# Substitutions in a minibinder against small ubiquitin-related modifier

The target was a metazoan small ubiquitin-related modifier (SUMO), a protein that cells attach to other proteins to regulate them. The site lay along an exposed strand edge and the helix beside it. Binding was never measured, and all structures and outcomes here were computed by structure prediction.

Target sequence: MAEEKKSDEHINLKVTGQDGSVVHFKIKKNTPLRKLMSAYCERTGVKMGSMRFRFDGQPINETDTPSQLDMEDGDAIDVFQQQTGGHFKYFMKS

Starting 71-residue binder: NYFLQATLNYYLDYLYYLHPYLTRREFERAARRVRRRLRRIFRRYGYDFDMVVDYDENGNPDLITSYPRLP

Predicted starting complex, target first:
Amino acid sequence: MAEEKKSDEHINLKVTGQDGSVVHFKIKKNTPLRKLMSAYCERTGVKMGSMRFRFDGQPINETDTPSQLDMEDGDAIDVFQQQTGGHFKYFMKS
Amino acid sequence: NYFLQATLNYYLDYLYYLHPYLTRREFERAARRVRRRLRRIFRRYGYDFDMVVDYDENGNPDLITSYPRLP
């Protein structure tokens, strides 16, 4: 049962890398976040499966929407490269 | 840089608000003008700039990606 939706509202989101890099997105609140994650990876030249995206410390699933996660205008998504236990350089040049 | 961020947000809000009142062709023209203007503004501050609009299956814009790069 869908009680309350803001299906056509747009919000600003930022995706912040561990190196302080930022990509800006303006997205409708009912758009699956896989589109944002895919756009990020395409523009930065990284593989989708090599990155983890988190909001409020929680992993983002491909089918989540900004409204389902209660995202607000100006919120930040954090992105990390998957690694087994050390520093790994996060760059847009891969 | 607050000025560049505010300017970017202003123009993207403008595009989203205008979308329902424009044909697809008119919207794409408006988006190209916005991209060109933002590119000029960002270049004055030493940044490269690009902007890509993505659409849903009904042809409505649902994601705008902007990437100002530092020199």

In the starting model, the binder's second strand paired with the target backbone at H24, K26 and K28. The binder's first helix lay over target H10, N12, H24 and K26, while both binder strands reached K35 and R43 on the target helix. Each design was compared with the baseline, the best sequence up to that point, and all substitutions were in the binder.

## P to R at position 61

Replacing P with R at position 61 ranked worse. Binder P61, in the second strand, had hydrogen-bonded through its backbone to target K28, and the variant could not be placed reliably. Proline's rigidity may have helped shape this segment.

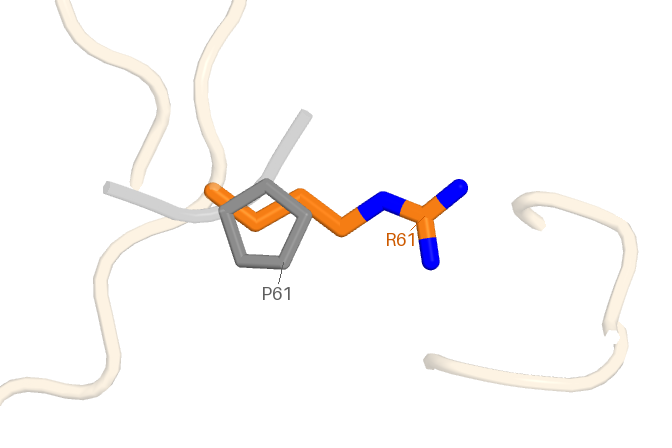
P to R at position 61, with no target residue near enough to draw; close-ups show old side chains in gray, new ones in orange and target residues in blue. Only one of the repeated predictions is pictured each time, with dashes for its possible hydrogen bonds; the description keeps to bonds found in a majority of the models.

## V to Q at position 52

The design with V to Q at position 52 was inferior by the score. Binder V52, in the first strand, had rested against target R43, whereas the variant's placement was uncertain. Glutamine is more polar and less strand-favoring than valine, and either property could have mattered.

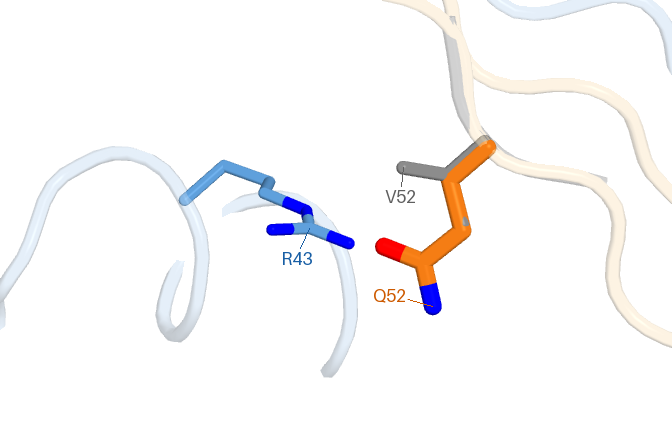
V to Q at position 52, with target R43.

## I to Q at position 64

Substituting I to Q at position 64 was predicted to diminish binding. Binder I64 had paired its backbone with target K26, and no dependable complex emerged with glutamine. Because glutamine can make the same backbone bond, the loss of hydrophobic character was the likelier cause.

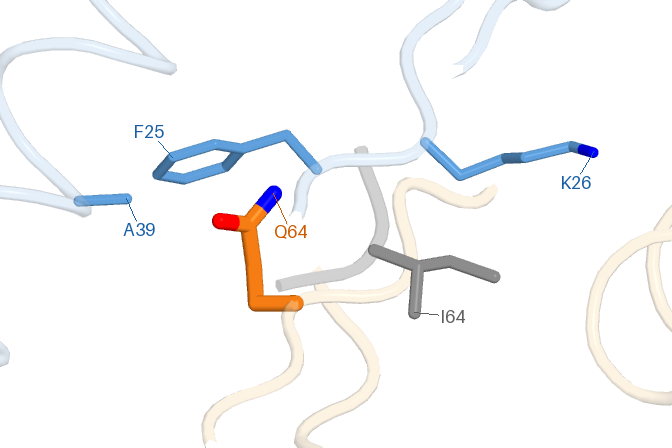
I to Q at position 64, with target F25, K26 and A39.

## Q to E at position 5 and N to D at position 9

Together, Q to E at position 5 and N to D at position 9 ranked better, and this design became the baseline. In the first helix, binder Q5 had lacked a consistent target contact, whereas E5 formed a salt bridge with target K14 and lay against H24. Binder D9 kept asparagine's hydrogen bond to target N12 and turned the one to K26 into a salt bridge. Binder Y67 lost its hydrogen bond to target R43. The added negative charge plausibly suited the lysines, although neither substitution could be credited alone.

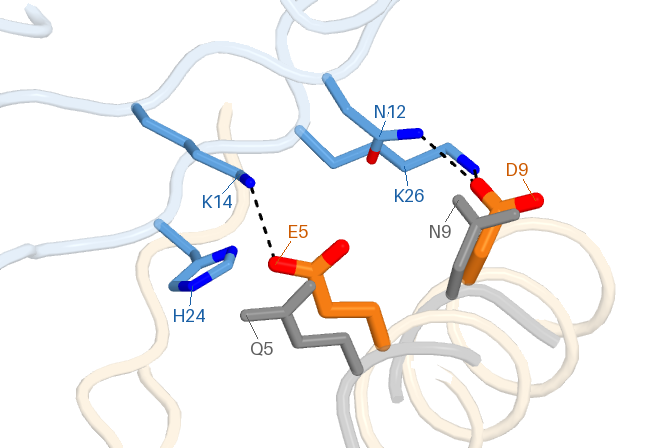
Q to E at position 5 and N to D at position 9, with target N12, K14, H24 and K26.

## D to Q at position 62 and T to H at position 65

The combination of D to Q at position 62 and T to H at position 65 was expected to reduce affinity sharply. Binder D62 had bonded to target K28 and T31 through its backbone and formed a salt bridge with K35, while binder T65 leaned on target F25. The variant had no reliable placement. Lost charge or added bulk could have been responsible.

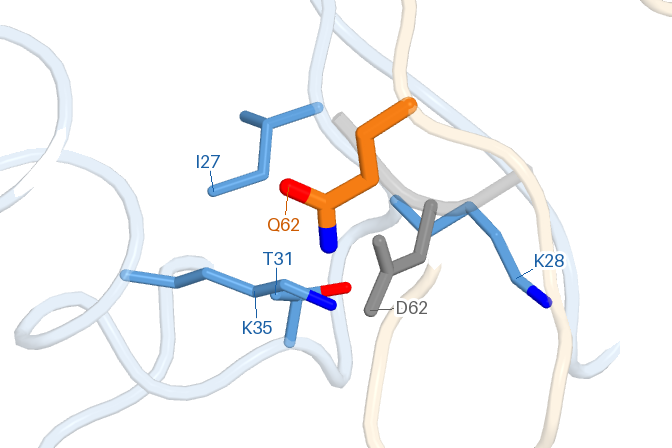
D to Q at position 62, with target I27, K28, T31 and K35.

## R to A at position 25

Changing R to A at position 25 ranked far worse, with no credible arrangement of the complex. Binder R25 sat in the second helix and had no persistent target contact, so the interface did not explain the result. An effect on the binder's own fold was possible.

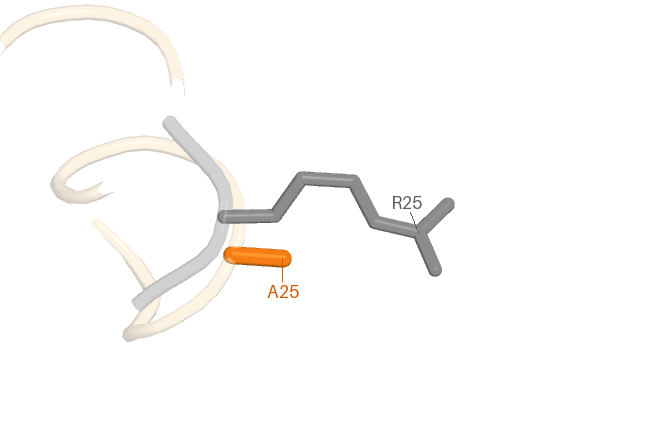
R to A at position 25, with no target residue close enough to draw.

## I to L at position 64

With I to L at position 64, the design ranked about level with the baseline and was not kept. The binder shifted, and L64 nestled against target F25, I27, K35 and L36, where I64 had paired with the K26 backbone. Contacts elsewhere were exchanged: binder D48 reached target R43, for example, while binder E5 left target K14. Alongside the glutamine result, this suggested a preference for a hydrophobic side chain here.

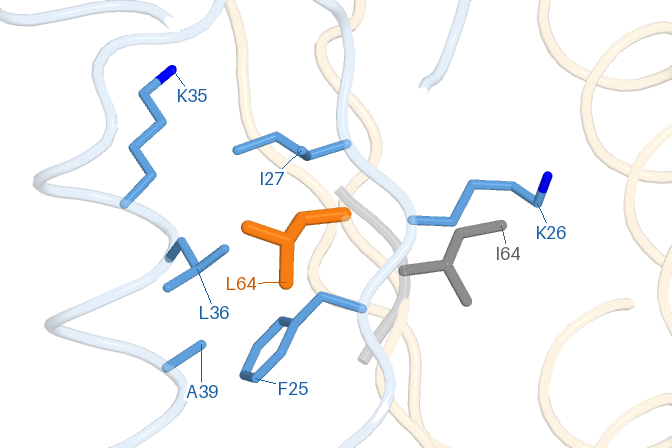
I to L at position 64, with target F25, K26, I27, K35, L36 and A39.

## L to K at position 12

The design carrying L to K at position 12 was expected to be a weaker binder. Both side chains lay against target K26 from the first helix, but binder L8 lost contact with target H24 in the variant. A positive charge beside the target lysine was probably unfavorable.

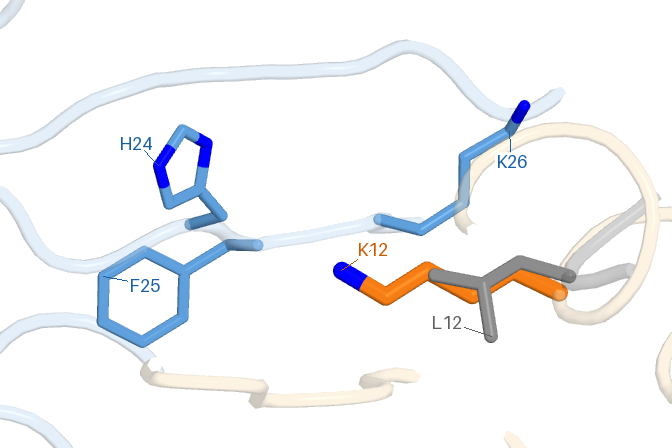
L to K at position 12, with target H24, F25 and K26.

## E to D at position 5

Substituting E to D at position 5 was far inferior by the score. Binder E5 had bridged to target K14 and touched H24, and the variant could not be positioned with confidence. Aspartate keeps the charge but is shorter and less helix-favoring than glutamate or the original glutamine, which may explain the drop.

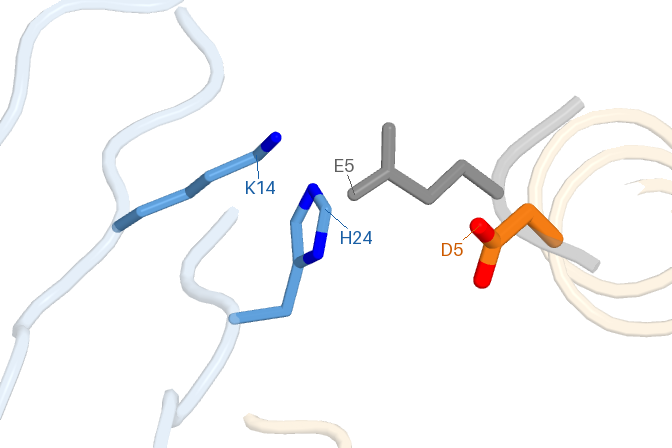
E to D at position 5, with target K14 and H24.

## D to E at position 13

A large loss of binding was predicted for D to E at position 13. Binder D13, in the first helix, had formed a salt bridge with target K26, and the variant's docking was unresolved. The longer side chain may have fitted poorly, since charge was unchanged.

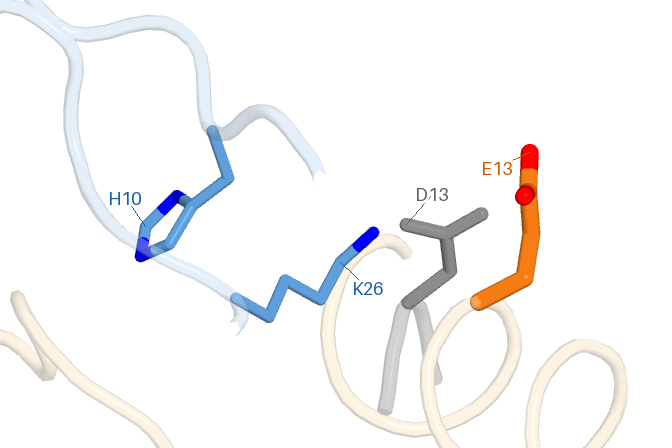
D to E at position 13, with target H10 and K26.

## Y to D at position 55

Replacing Y with D at position 55 was predicted to boost binding and was carried forward. Binder Y55, in the first strand, had hydrogen-bonded through its backbone to target K35, whereas D55 only grazed target T31, P32 and K35.

The binder also moved. Its L8 switched from target H24 to K26, its Y16 gained a hydrogen bond to target H10, and its D48 backbone bonded to target R43. Binder E5 and D9 lost their bonds to target K14 and N12, respectively. Similar changes had brought no gain with leucine at position 64, so the extra negative charge near target K35 may have contributed.

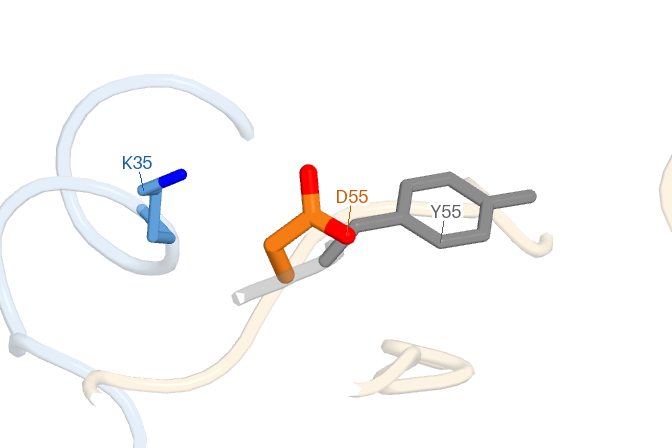
Y to D at position 55, with target K35 and the earlier binder overlaid on the new pose.

## D to N at position 9 and L to W at position 63

Pairing D to N at position 9 with L to W at position 63 ranked much worse, and the complex was poorly defined. Binder D9 had held a salt bridge with target K26, while binder L63 had only brushed target H10 and K26. The effects of the lost charge and the bulky tryptophan could not be separated.

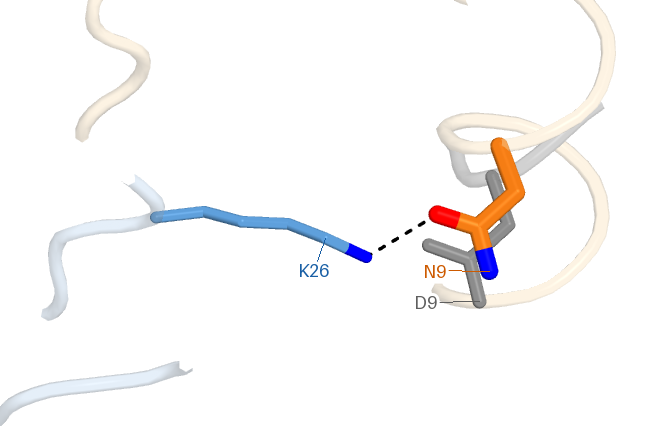
D to N at position 9, with target K26.

## S to K at position 66 and Y to F at position 67

The design with S to K at position 66 and Y to F at position 67 was expected to be a much weaker binder. Binder S66 had touched target F25 and hydrogen-bonded to R43, and binder Y67 had paired with and rested on target H24. No trustworthy placement remained. Lysine may have been repelled by target R43, although the loss of the tyrosine hydroxyl was not tested separately.

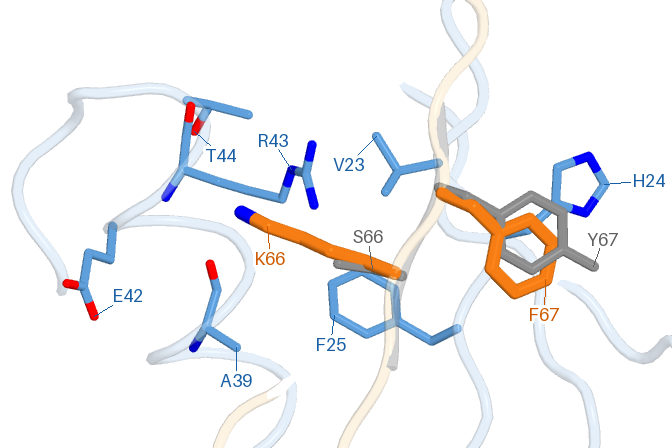
S to K at position 66 and Y to F at position 67, with target V23, H24, F25, A39, E42, R43 and T44.

## V to T at position 52

Changing V to T at position 52 was inferior by the score. Neither residue touched the target consistently in this pose. Binder D62 gained a salt bridge with target K35 and binder T65 a hydrogen bond to the target K26 backbone, but binder D54 and D56 lost contacts with target K35 and N30, respectively. Both polar replacements of V52 ranked worse, suggesting that its hydrophobicity supported the binder's structure.

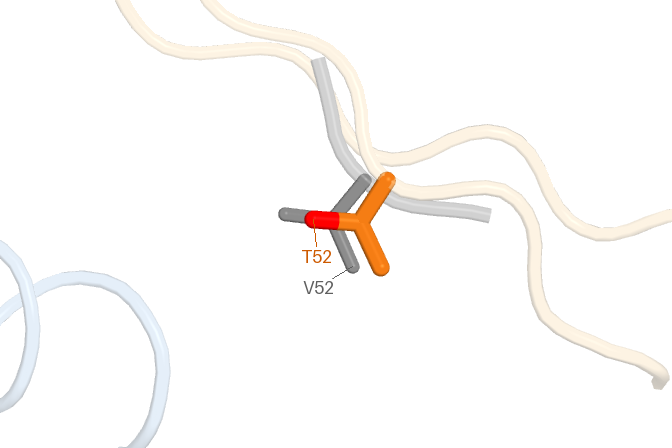
V to T at position 52, with no target residue within drawing distance.

## D to P at position 54 and D to E at position 62

Combining D to P at position 54 with D to E at position 62 was predicted to diminish binding greatly. Binder D54 had formed a salt bridge with target K35, and binder D62 had hydrogen-bonded to target H10, T31 and the K28 backbone. The variant's position was indeterminate. Proline removes a charge and can distort a strand, but the longer glutamate could also have contributed.

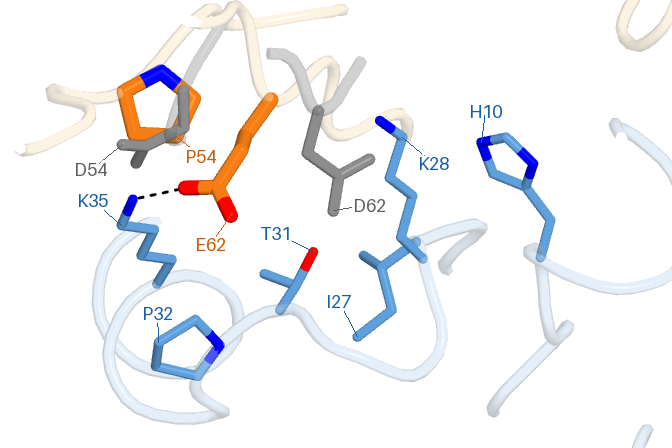
D to P at position 54 and D to E at position 62, with target H10, I27, K28, T31, P32 and K35.

## P to E at position 68

Substituting P to E at position 68 was far superior by the score and gave the next baseline. Binder P68, in the second strand, had rested against target V23 and R43. Glutamate kept the V23 contact and formed a salt bridge with R43. Its side chain apparently offered both nonpolar carbons for the valine and a charged tip for the arginine.

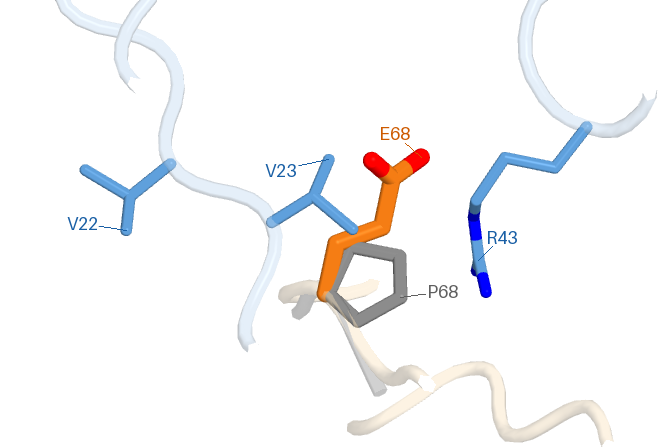
P to E at position 68, with target V22, V23 and R43.

## S to F at position 66

The substitution S to F at position 66 was expected to reduce affinity. Serine's contacts with target F25 and R43 gave way to backbone pairing between binder F66 and target H24, as S66 had paired at the start. With this shift, binder E5 returned from target K26 to K14, and binder L8 from target K26 to H24. Phenylalanine may have been too large for serine's place and lacked its hydroxyl.

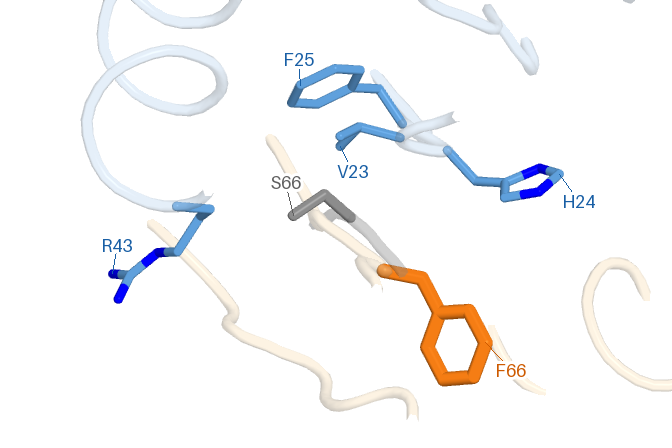
S to F at position 66, with target V23, H24, F25 and R43.

## D to G at position 48 and E to D at position 68

Together, D to G at position 48 and E to D at position 68 ranked far worse, leaving no convincing complex. Binder D48, in the first strand, and binder E68 had each formed a salt bridge with target R43. Removing one acid and shortening the other probably undermined this arrangement, though their separate effects were unknown.

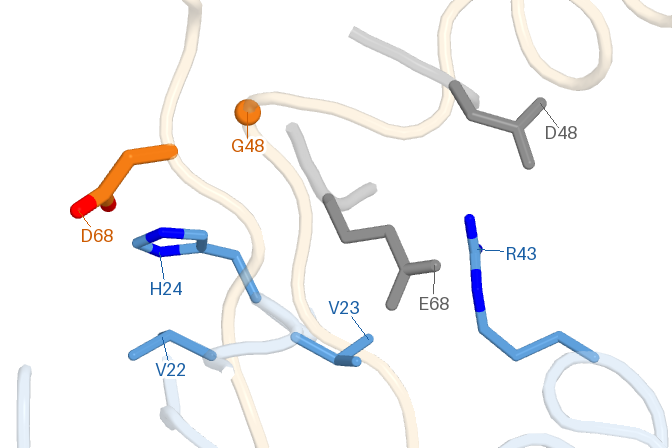
D to G at position 48 and E to D at position 68, with target V22, V23, H24 and R43.

## Final design and the target's preferences

The best design carried Q to E at position 5, N to D at position 9, Y to D at position 55 and P to E at position 68. It ranked far better than the start, and its interface was predicted with confidence.

Final sequence: NYFLEATLDYYLDYLYYLHPYLTRREFERAARRVRRRLRRIFRRYGYDFDMVVDDDENGNPDLITSYERLP

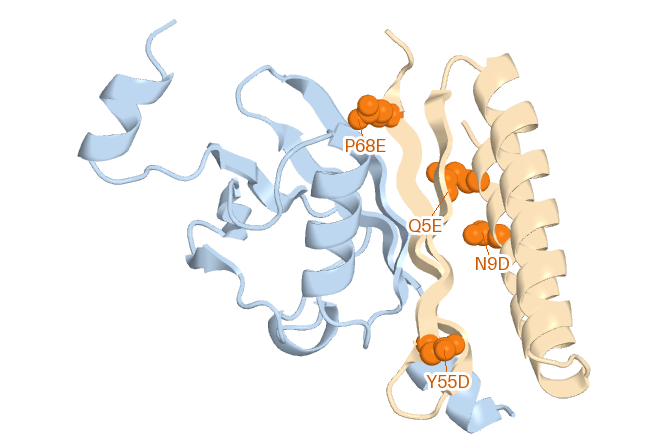
The final complex, with the target in pale blue, the binder in pale orange and side chains that differ from the start as orange spheres.

The predictions favored acidic side chains around the target's basic residues. Binder E5 and D9 engaged target K26, binder D54 and D62 engaged target K35, and binder D48 and E68 engaged target R43. Binder D55 added nearby charge, although it bonded to target K35 through its backbone.

These charges surrounded a paired strand, in which binder T65 and Y67 bonded to the backbone of target K26 and H24. The models favored a hydrophobic residue at position 64, against target F25, I27 and K35, and a small polar serine at position 66, between target F25 and R43. On the first helix, binder L8 and L12 covered target K26, while binder Y16 met target H10 and K28.

The predictions argued against positive charge beside target K26, polar replacements for binder V52 or I64, and bulk at position 66. They also discouraged replacing binder P61 or R25, even though R25 had no lasting target contact. Charge alone was not enough: exchanging aspartate and glutamate at position 5 or 13 ranked far worse, so the models favored acids whose length also suited their position.